# Reshaping a minibinder for a winged helix-turn-helix domain-containing protein

Our starting design was a 93-residue minibinder with three helices, set against a winged helix-turn-helix domain-containing protein. Its third helix lay along a largely hydrophobic surface on the target's N-terminal helices, with the first and second helices adding contacts on the flanks. All structures and outcomes here were computed, so read every effect on binding as a prediction rather than a measurement.

Target sequence: MSSKNTDEVFELAEMYAVLAARNPDVYTDVYTHWNNQAQKLEHKGWKKMSGKTQHDKIMQHLKKAGSITVREAMLEYSIQSLTKRIQELREMGHNIVSKVKFHPVTGQKYTRYSLS

Starting binder: SNLPRKKSARELFRIFENALNELERKAREGMRRSPYKEDYREVLGYIDELKRSVERYKREYGRGSIPPNVAVMIIPHIIGIIDLLRILERLSQ

Predicted structure:
Amino acid sequence: MSSKNTDEVFELAEMYAVLAARNPDVYTDVYTHWNNQAQKLEHKGWKKMSGKTQHDKIMQHLKKAGSITVREAMLEYSIQSLTKRIQELREMGHNIVSKVKFHPVTGQKYTRYSLS
Amino acid sequence: SNLPRKKSARELFRIFENALNELERKAREGMRRSPYKEDYREVLGYIDELKRSVERYKREYGRGSIPPNVAVMIIPHIIGIIDLLRILERLSQ
Repeated sequence: MSSKNTDEVFELAEMYAVLAARNPDVYTDVYTHWNNQAQKLEHKGWKKMSGKTQHDKIMQHLKKAGSITVREAMLEYSIQSLTKRIQELREMGHNIVSKVKFHPVTGQKYTRYSLS
Repeated sequence: SNLPRKKSARELFRIFENALNELERKAREGMRRSPYKEDYREVLGYIDELKRSVERYKREYGRGSIPPNVAVMIIPHIIGIIDLLRILERLSQ
């Protein structure tokens, strides 16, 4: 989904990010609601994807984009449990590092995974 | 509050309305071609509810500045709807 009209909303989000960060408790519920709705939809598509296919998509993403988060994996690839897939990839011999990050708007803690 | 002074209430409401109208159009078009019709109907419901909220705020604040907390709340709702439509479009392929 990309258009001039929706791009303007993302520009506004950047302009107002500092104000949103000042009110994390108020906006955590909004982000949680939309994340839950997105997860419900992604789960409908996830049922047929094998673990081998999920490993391949994660490795391809890491090679091209440099890193991945749980939200990115779910939204882009319908991968419900990135943490488990990362554990499996590590057991297979892939060197994947975890870094803790904080969301600039909500302050919510999350993990970003990268190849080392 | 450190909101930019470049955006008037009129301009903010224009941006919100234009985005919501486009999302409604895309959702209706996507629904016609998709097996996920009930999910598209749910998204159209979110769009309609948010359009009504924007209209209420426009009546209340349209002559002056939009309060910072109102603008901050509307933006993530629109982004959430955009995310849902992106997923539905991908699932419908």

On the binder's third helix, V72 met target Y16, L19 and Y27, H77 hydrogen-bonded to target W34, and L84 and I87 lay against target A38 and L41. Around the rim, binder R14, D39 and R90 formed salt bridges with target E8, K44 and E42, respectively.

## 1. L23Y and V72I

Together, L23Y and V72I ranked better than the start. Binder Y23 met target M1 and hydrogen-bonded to target T6, a bond leucine's side chain cannot make. The larger I72 kept valine's partners, reached target N23 and gained a backbone hydrogen bond with target Y27. Either could have helped, and both entered the current lead.

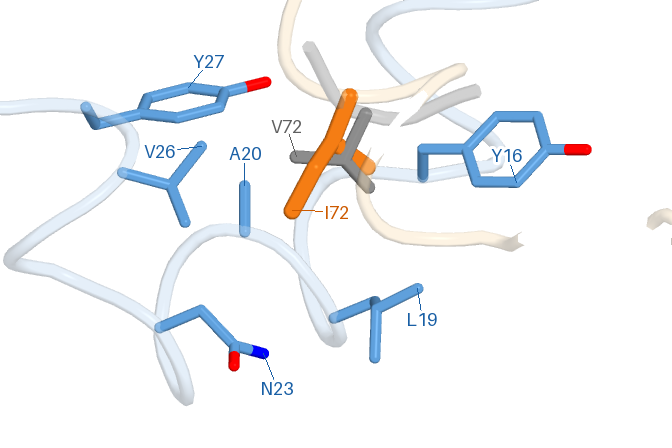
V72I beside target Y16, L19, N23 and Y27, with the old side chain gray, the new one orange and target residues blue. Each close-up shows one of several predicted models, with close polar atoms joined by dashes; the discussion ignores those that don't recur across predictions.

## 2. I79M and I82L

With I79M and I82L, the ranking was essentially unchanged. On the third helix, M79 added target A13 to its contact with F10, while L82 rested on target M1 and F10, where isoleucine had only grazed the surface. Extra contact brought no clear benefit, and neither substitution was kept.

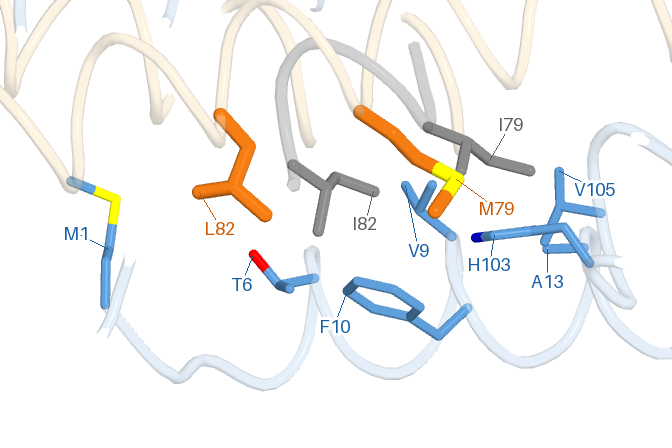
I79M and I82L near target M1, F10 and A13.

## 3. A19L and E22G

The first-helix pair A19L and E22G ranked far worse than the current lead. Leucine reached target N5 and L12, but glycine gave up glutamate's hydrogen bonds to target S3 and N5. That loss, glycine's tendency to loosen helices, or crowding by leucine might have been responsible.

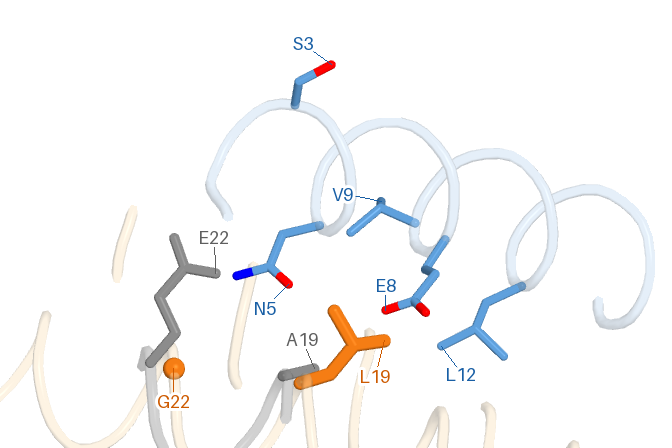
A19L and E22G beside target S3, N5 and L12.

## 4. P4Q and Y36M

Two loop substitutions, P4Q and Y36M, left the ranking about level. Glutamine lost proline's contact with target M15, and position 36 only skimmed the target with either residue. These side chains seemed to matter little, and the current lead stayed.

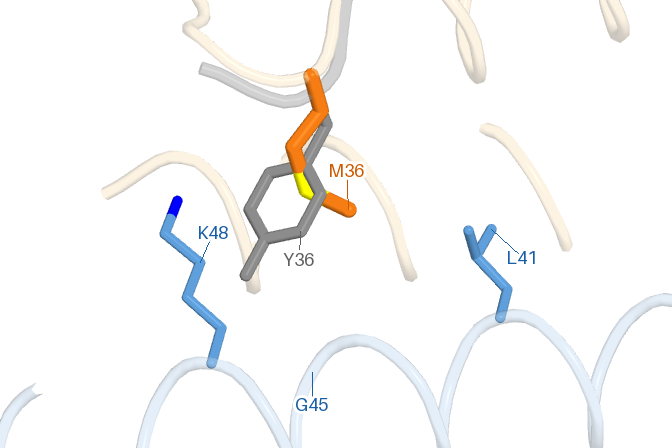
Y36M near target L41, G45 and K48.

## 5. I72S, P76I and E89M

Combining I72S, P76I and E89M gave a variant that ranked better and became the current lead. Binder S72 retained only target Y16 and Y27, I76 kept target Y27, V30 and Y31, and M89 still touched target M1.

Those contacts did not explain the gain. Removing proline may have steadied the third helix, and methionine may have suited its hydrophobic neighbor, but no substitution was isolated.

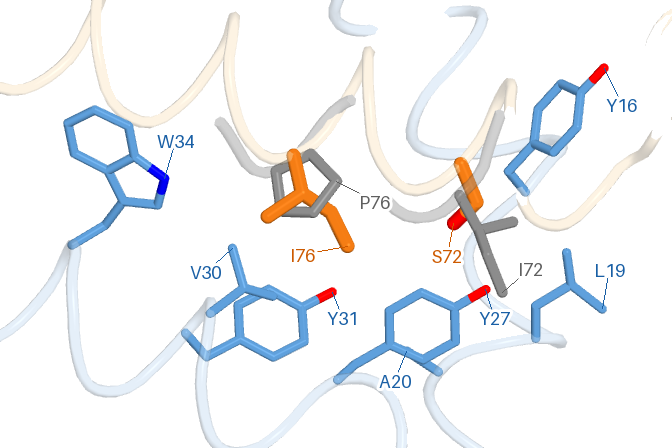
I72S and P76I among target Y16, Y27, V30 and Y31.

## 6. P68V and L91W

P68V and L91W, at opposite ends of the third helix, ranked worse. Tryptophan spread beyond target G45 to L41 and K44. Valine met target Y16, while binder S72 lost its contact with that ring. Perhaps the added bulk shifted how the helix sat.

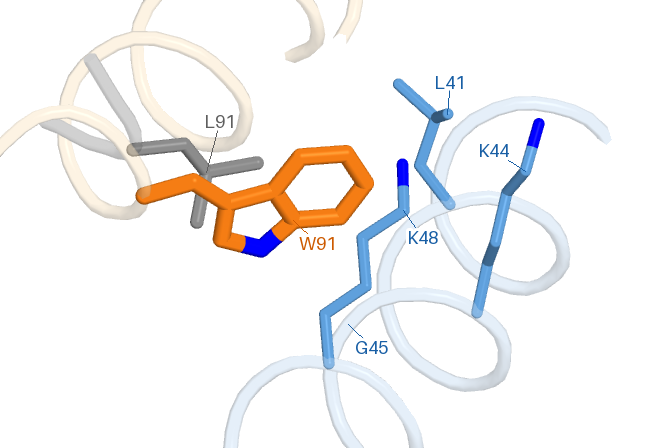
L91W beside target L41, K44 and G45.

## 7. D39E and P68S

Pairing D39E with P68S also ranked worse. On the second helix, glutamate preserved the salt bridge to target K44. Binder S68 touched target Y16, and binder S72 again lost it. The repetition suggested that proline, often comfortable at the start of a helix, helped position this end.

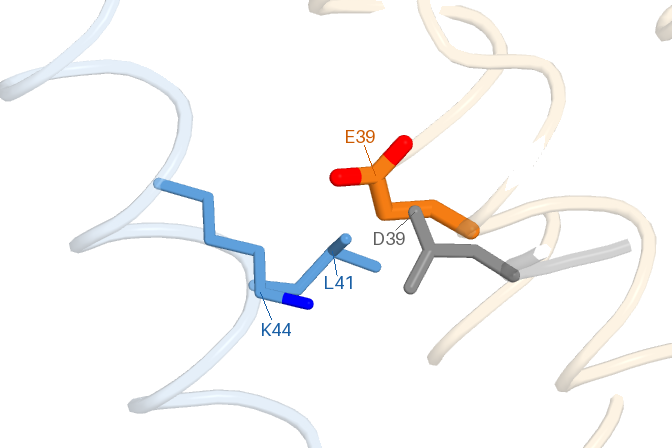
D39E next to target L41 and K44.

## 8. L12W, E22Y and L91V

The variant carrying L12W, E22Y and L91V ranked far worse and could not be placed reliably on the target. Previously, the two leucines had touched target L12 and G45, and glutamate had hydrogen-bonded to target S3 and N5. Two large aromatic rings might have crowded the first helix's interface.

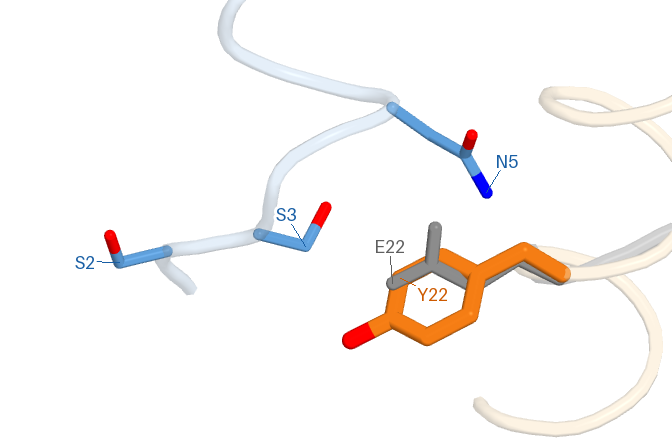
E22Y near target S2, S3 and N5, with the variant superimposed on the earlier design's pose.

## 9. S72Q and I87F

S72Q with I87F ranked far worse, again without a trustworthy arrangement of the complex. Glutamine put a longer polar chain where serine had met target Y16 and Y27. Phenylalanine may have been too bulky for isoleucine's place against target A38, L41 and E42, though the cause remained uncertain.

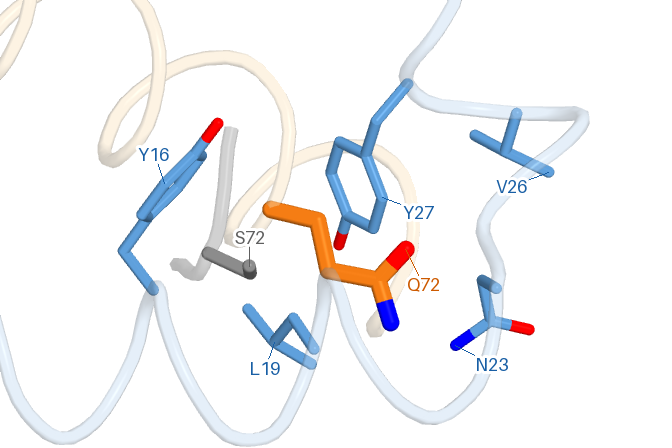
S72Q with target Y16, L19 and Y27.

## 10. Y23L, I76M and H77Q

Y23L, I76M and H77Q together ranked far worse. Restoring leucine removed the hydrogen bond to target T6 and the contact with target M1. Methionine lost target Y31, while glutamine touched target W34 without a hydrogen bond and let go of target V30. Several small losses may have added up.

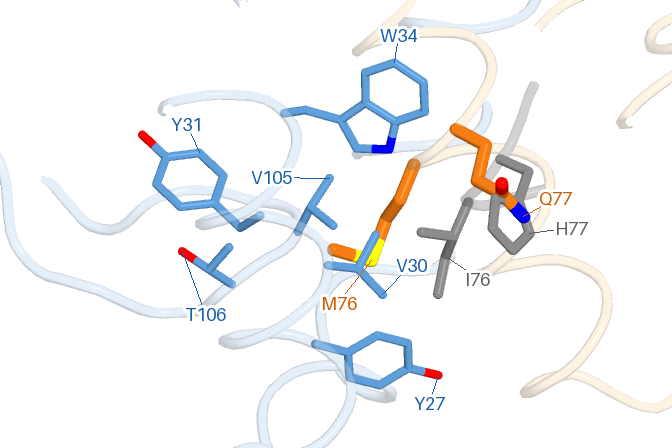
I76M and H77Q near target Y27, V30, Y31 and W34.

## 11. Y23L and H77N

When Y23L came with H77N, the variant ranked worse. Asparagine kept the hydrogen bond to target W34, though not the contact with target V30, and leucine merely brushed target M1 and T6. Two setbacks sharing Y23L hinted that the tyrosine mattered, without proving it.

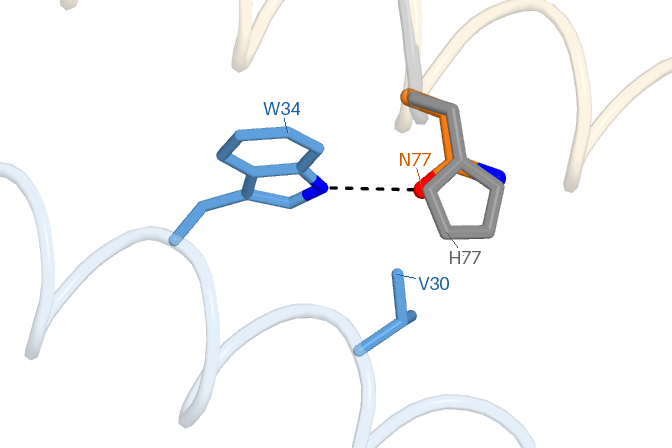
H77N beside target V30 and W34.

## 12. L84P and I87V

With L84P and I87V, the ranking was far worse. Leucine had nestled against target W34, Q37, A38 and L41, whereas proline hardly reached that patch. Valine kept target L41 but traded target A38 and E42 for L75. Proline cannot donate a backbone hydrogen bond, so it may have distorted the third helix as well as thinning the packing.

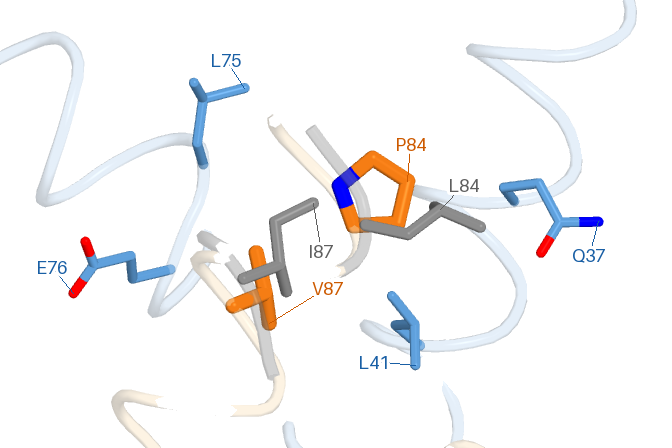
L84P and I87V near target Q37, L41 and L75, with the old binder superimposed on the new pose.

## 13. S72I and H77Q

S72I and H77Q ranked better, and both joined the current lead. Isoleucine added target L19 and A20 to serine's partners, Y16 and Y27. Glutamine lay against target V30 and W34 without histidine's hydrogen bond.

Refilling the hydrophobic patch at position 72 was a plausible, though unconfirmed, source of the gain. If so, the fifth variant had advanced despite its serine.

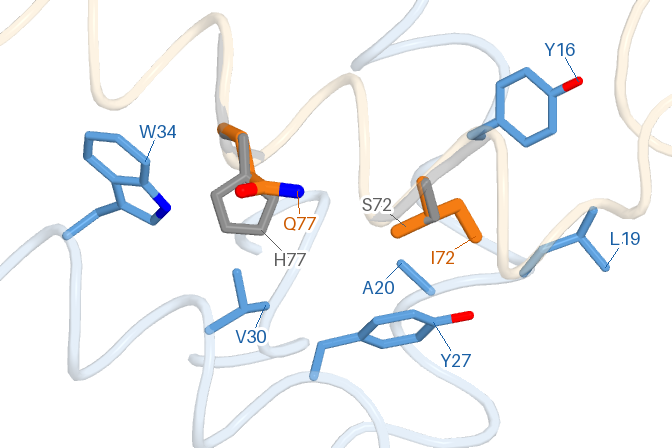
S72I and H77Q among target Y16, L19, A20, Y27, V30 and W34, with the old binder overlaid on the new pose.

## 14. N18Q and I72W

The combination of N18Q and I72W ranked worse. On the first helix, glutamine preserved the backbone hydrogen bond with target N5. Tryptophan lost target L19 but reached target A13 and A17 and hydrogen-bonded to target Y31. That wider reach did not explain the decline, although the ring might have been a strained fit.

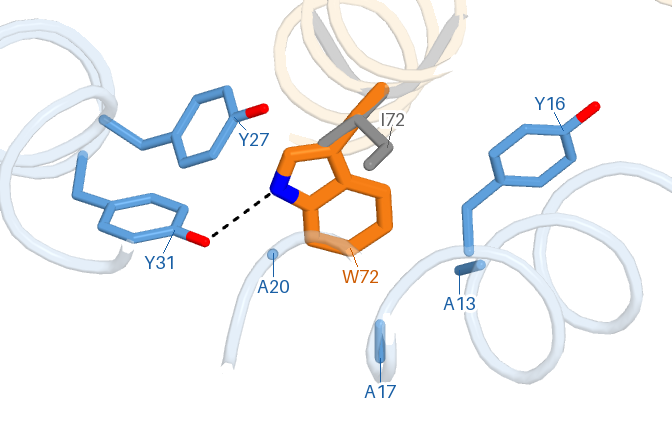
I72W among target A13, Y16, A17, A20, Y27 and Y31, with the old binder aligned to the new pose.

## 15. Y23R, Q77R and R86H

Y23R, Q77R and R86H produced a variant that ranked far worse. Binder R23 still hydrogen-bonded to target T6, but binder positions 23, 26 and 86 all lost target M1, and R77 lost target V30. The hydrogen bond apparently was not enough, and charged arginines may have suited these nonpolar neighbors poorly.

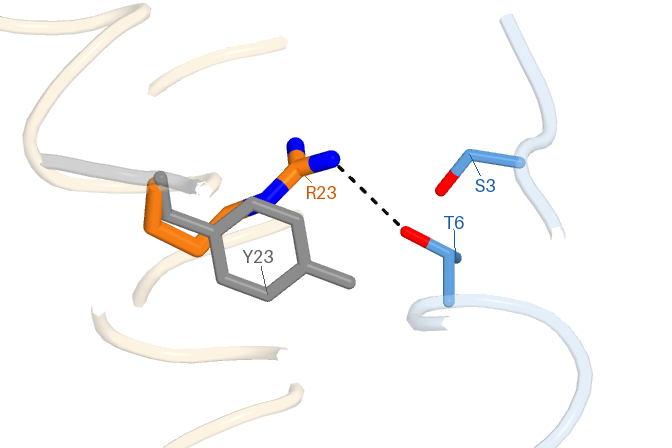
Y23R near target S3 and T6, with the old binder superimposed on the new pose.

## 16. I76K and I81F

I76K plus I81F ranked far worse, leaving the binder's placement uncertain. Binder I76 had rested against target Y27, V30 and Y31, and I81 against target W34. Burying lysine's charge there was likely costly, and phenylalanine may have added crowding.

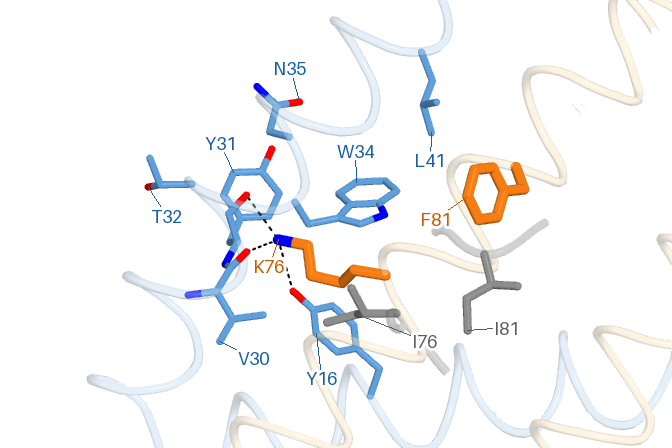
I76K and I81F with target V30, Y31 and W34.

## 17. E22R and L85Q

With E22R and L85Q, the design ranked far worse and yielded no dependable model of the complex. Arginine reversed the charge of the side chain that had hydrogen-bonded to target S3 and N5, while glutamine put a polar group where leucine had met target M1. Either could have unsettled the interface at the target's N-terminus.

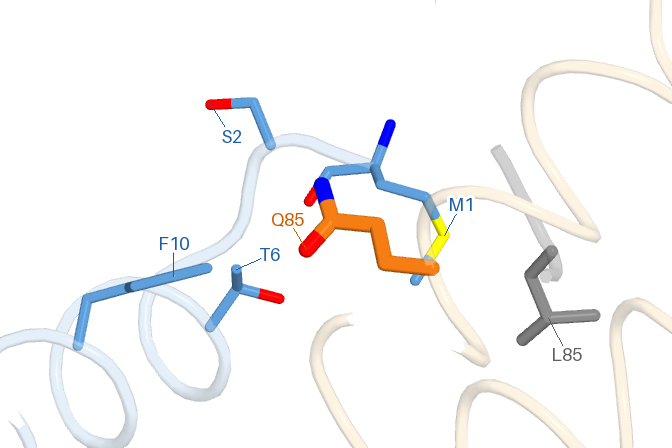
L85Q near target M1, S2, T6 and F10, with the variant overlaid on the earlier design's pose.

## What this target wants from a binder

The best design was the thirteenth variant, carrying L23Y, V72I, P76I, H77Q and E89M. It ranked far better than the start, and its interface was predicted with confidence.

Final binder: SNLPRKKSARELFRIFENALNEYERKAREGMRRSPYKEDYREVLGYIDELKRSVERYKREYGRGSIPPNVAIMIIIQIIGIIDLLRILMRLSQ

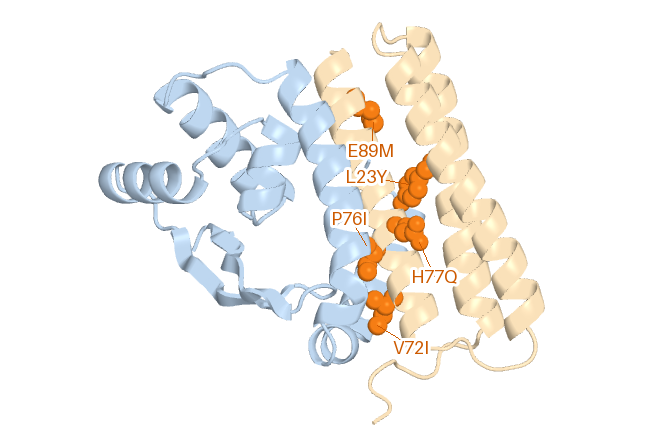
The whole final complex, with the target pale blue, the binder pale orange and side chains that differ from the start as orange spheres.

The predictions favored an unbroken third helix with a face of medium-sized hydrophobic side chains: I72 against target Y16, L19, A20 and Y27, I76 against target Y27, V30 and Y31, and L84 and I87 around target A38 and L41. Glutamine was acceptable at position 77, where a hydrogen bond to target W34 appeared dispensable.

At the target's N-terminus, they favored keeping binder E22 for its hydrogen bonds to target S3 and N5, and binder Y23 for both bonding to target T6 and covering target M1, alongside binder L85 and M89. Binder P68 also seemed worth keeping, and the salt bridges from binder R14, D39 and R90 persisted at the rim.

They disfavored variants with proline or glycine introduced mid-helix, positive charge at binder positions 22, 23, 76 or 77, or bulky aromatics at 12, 22, 72, 81, 87 or 91. Because substitutions always came in groups, each preference remained an inference, and more contact alone did not ensure better predicted binding.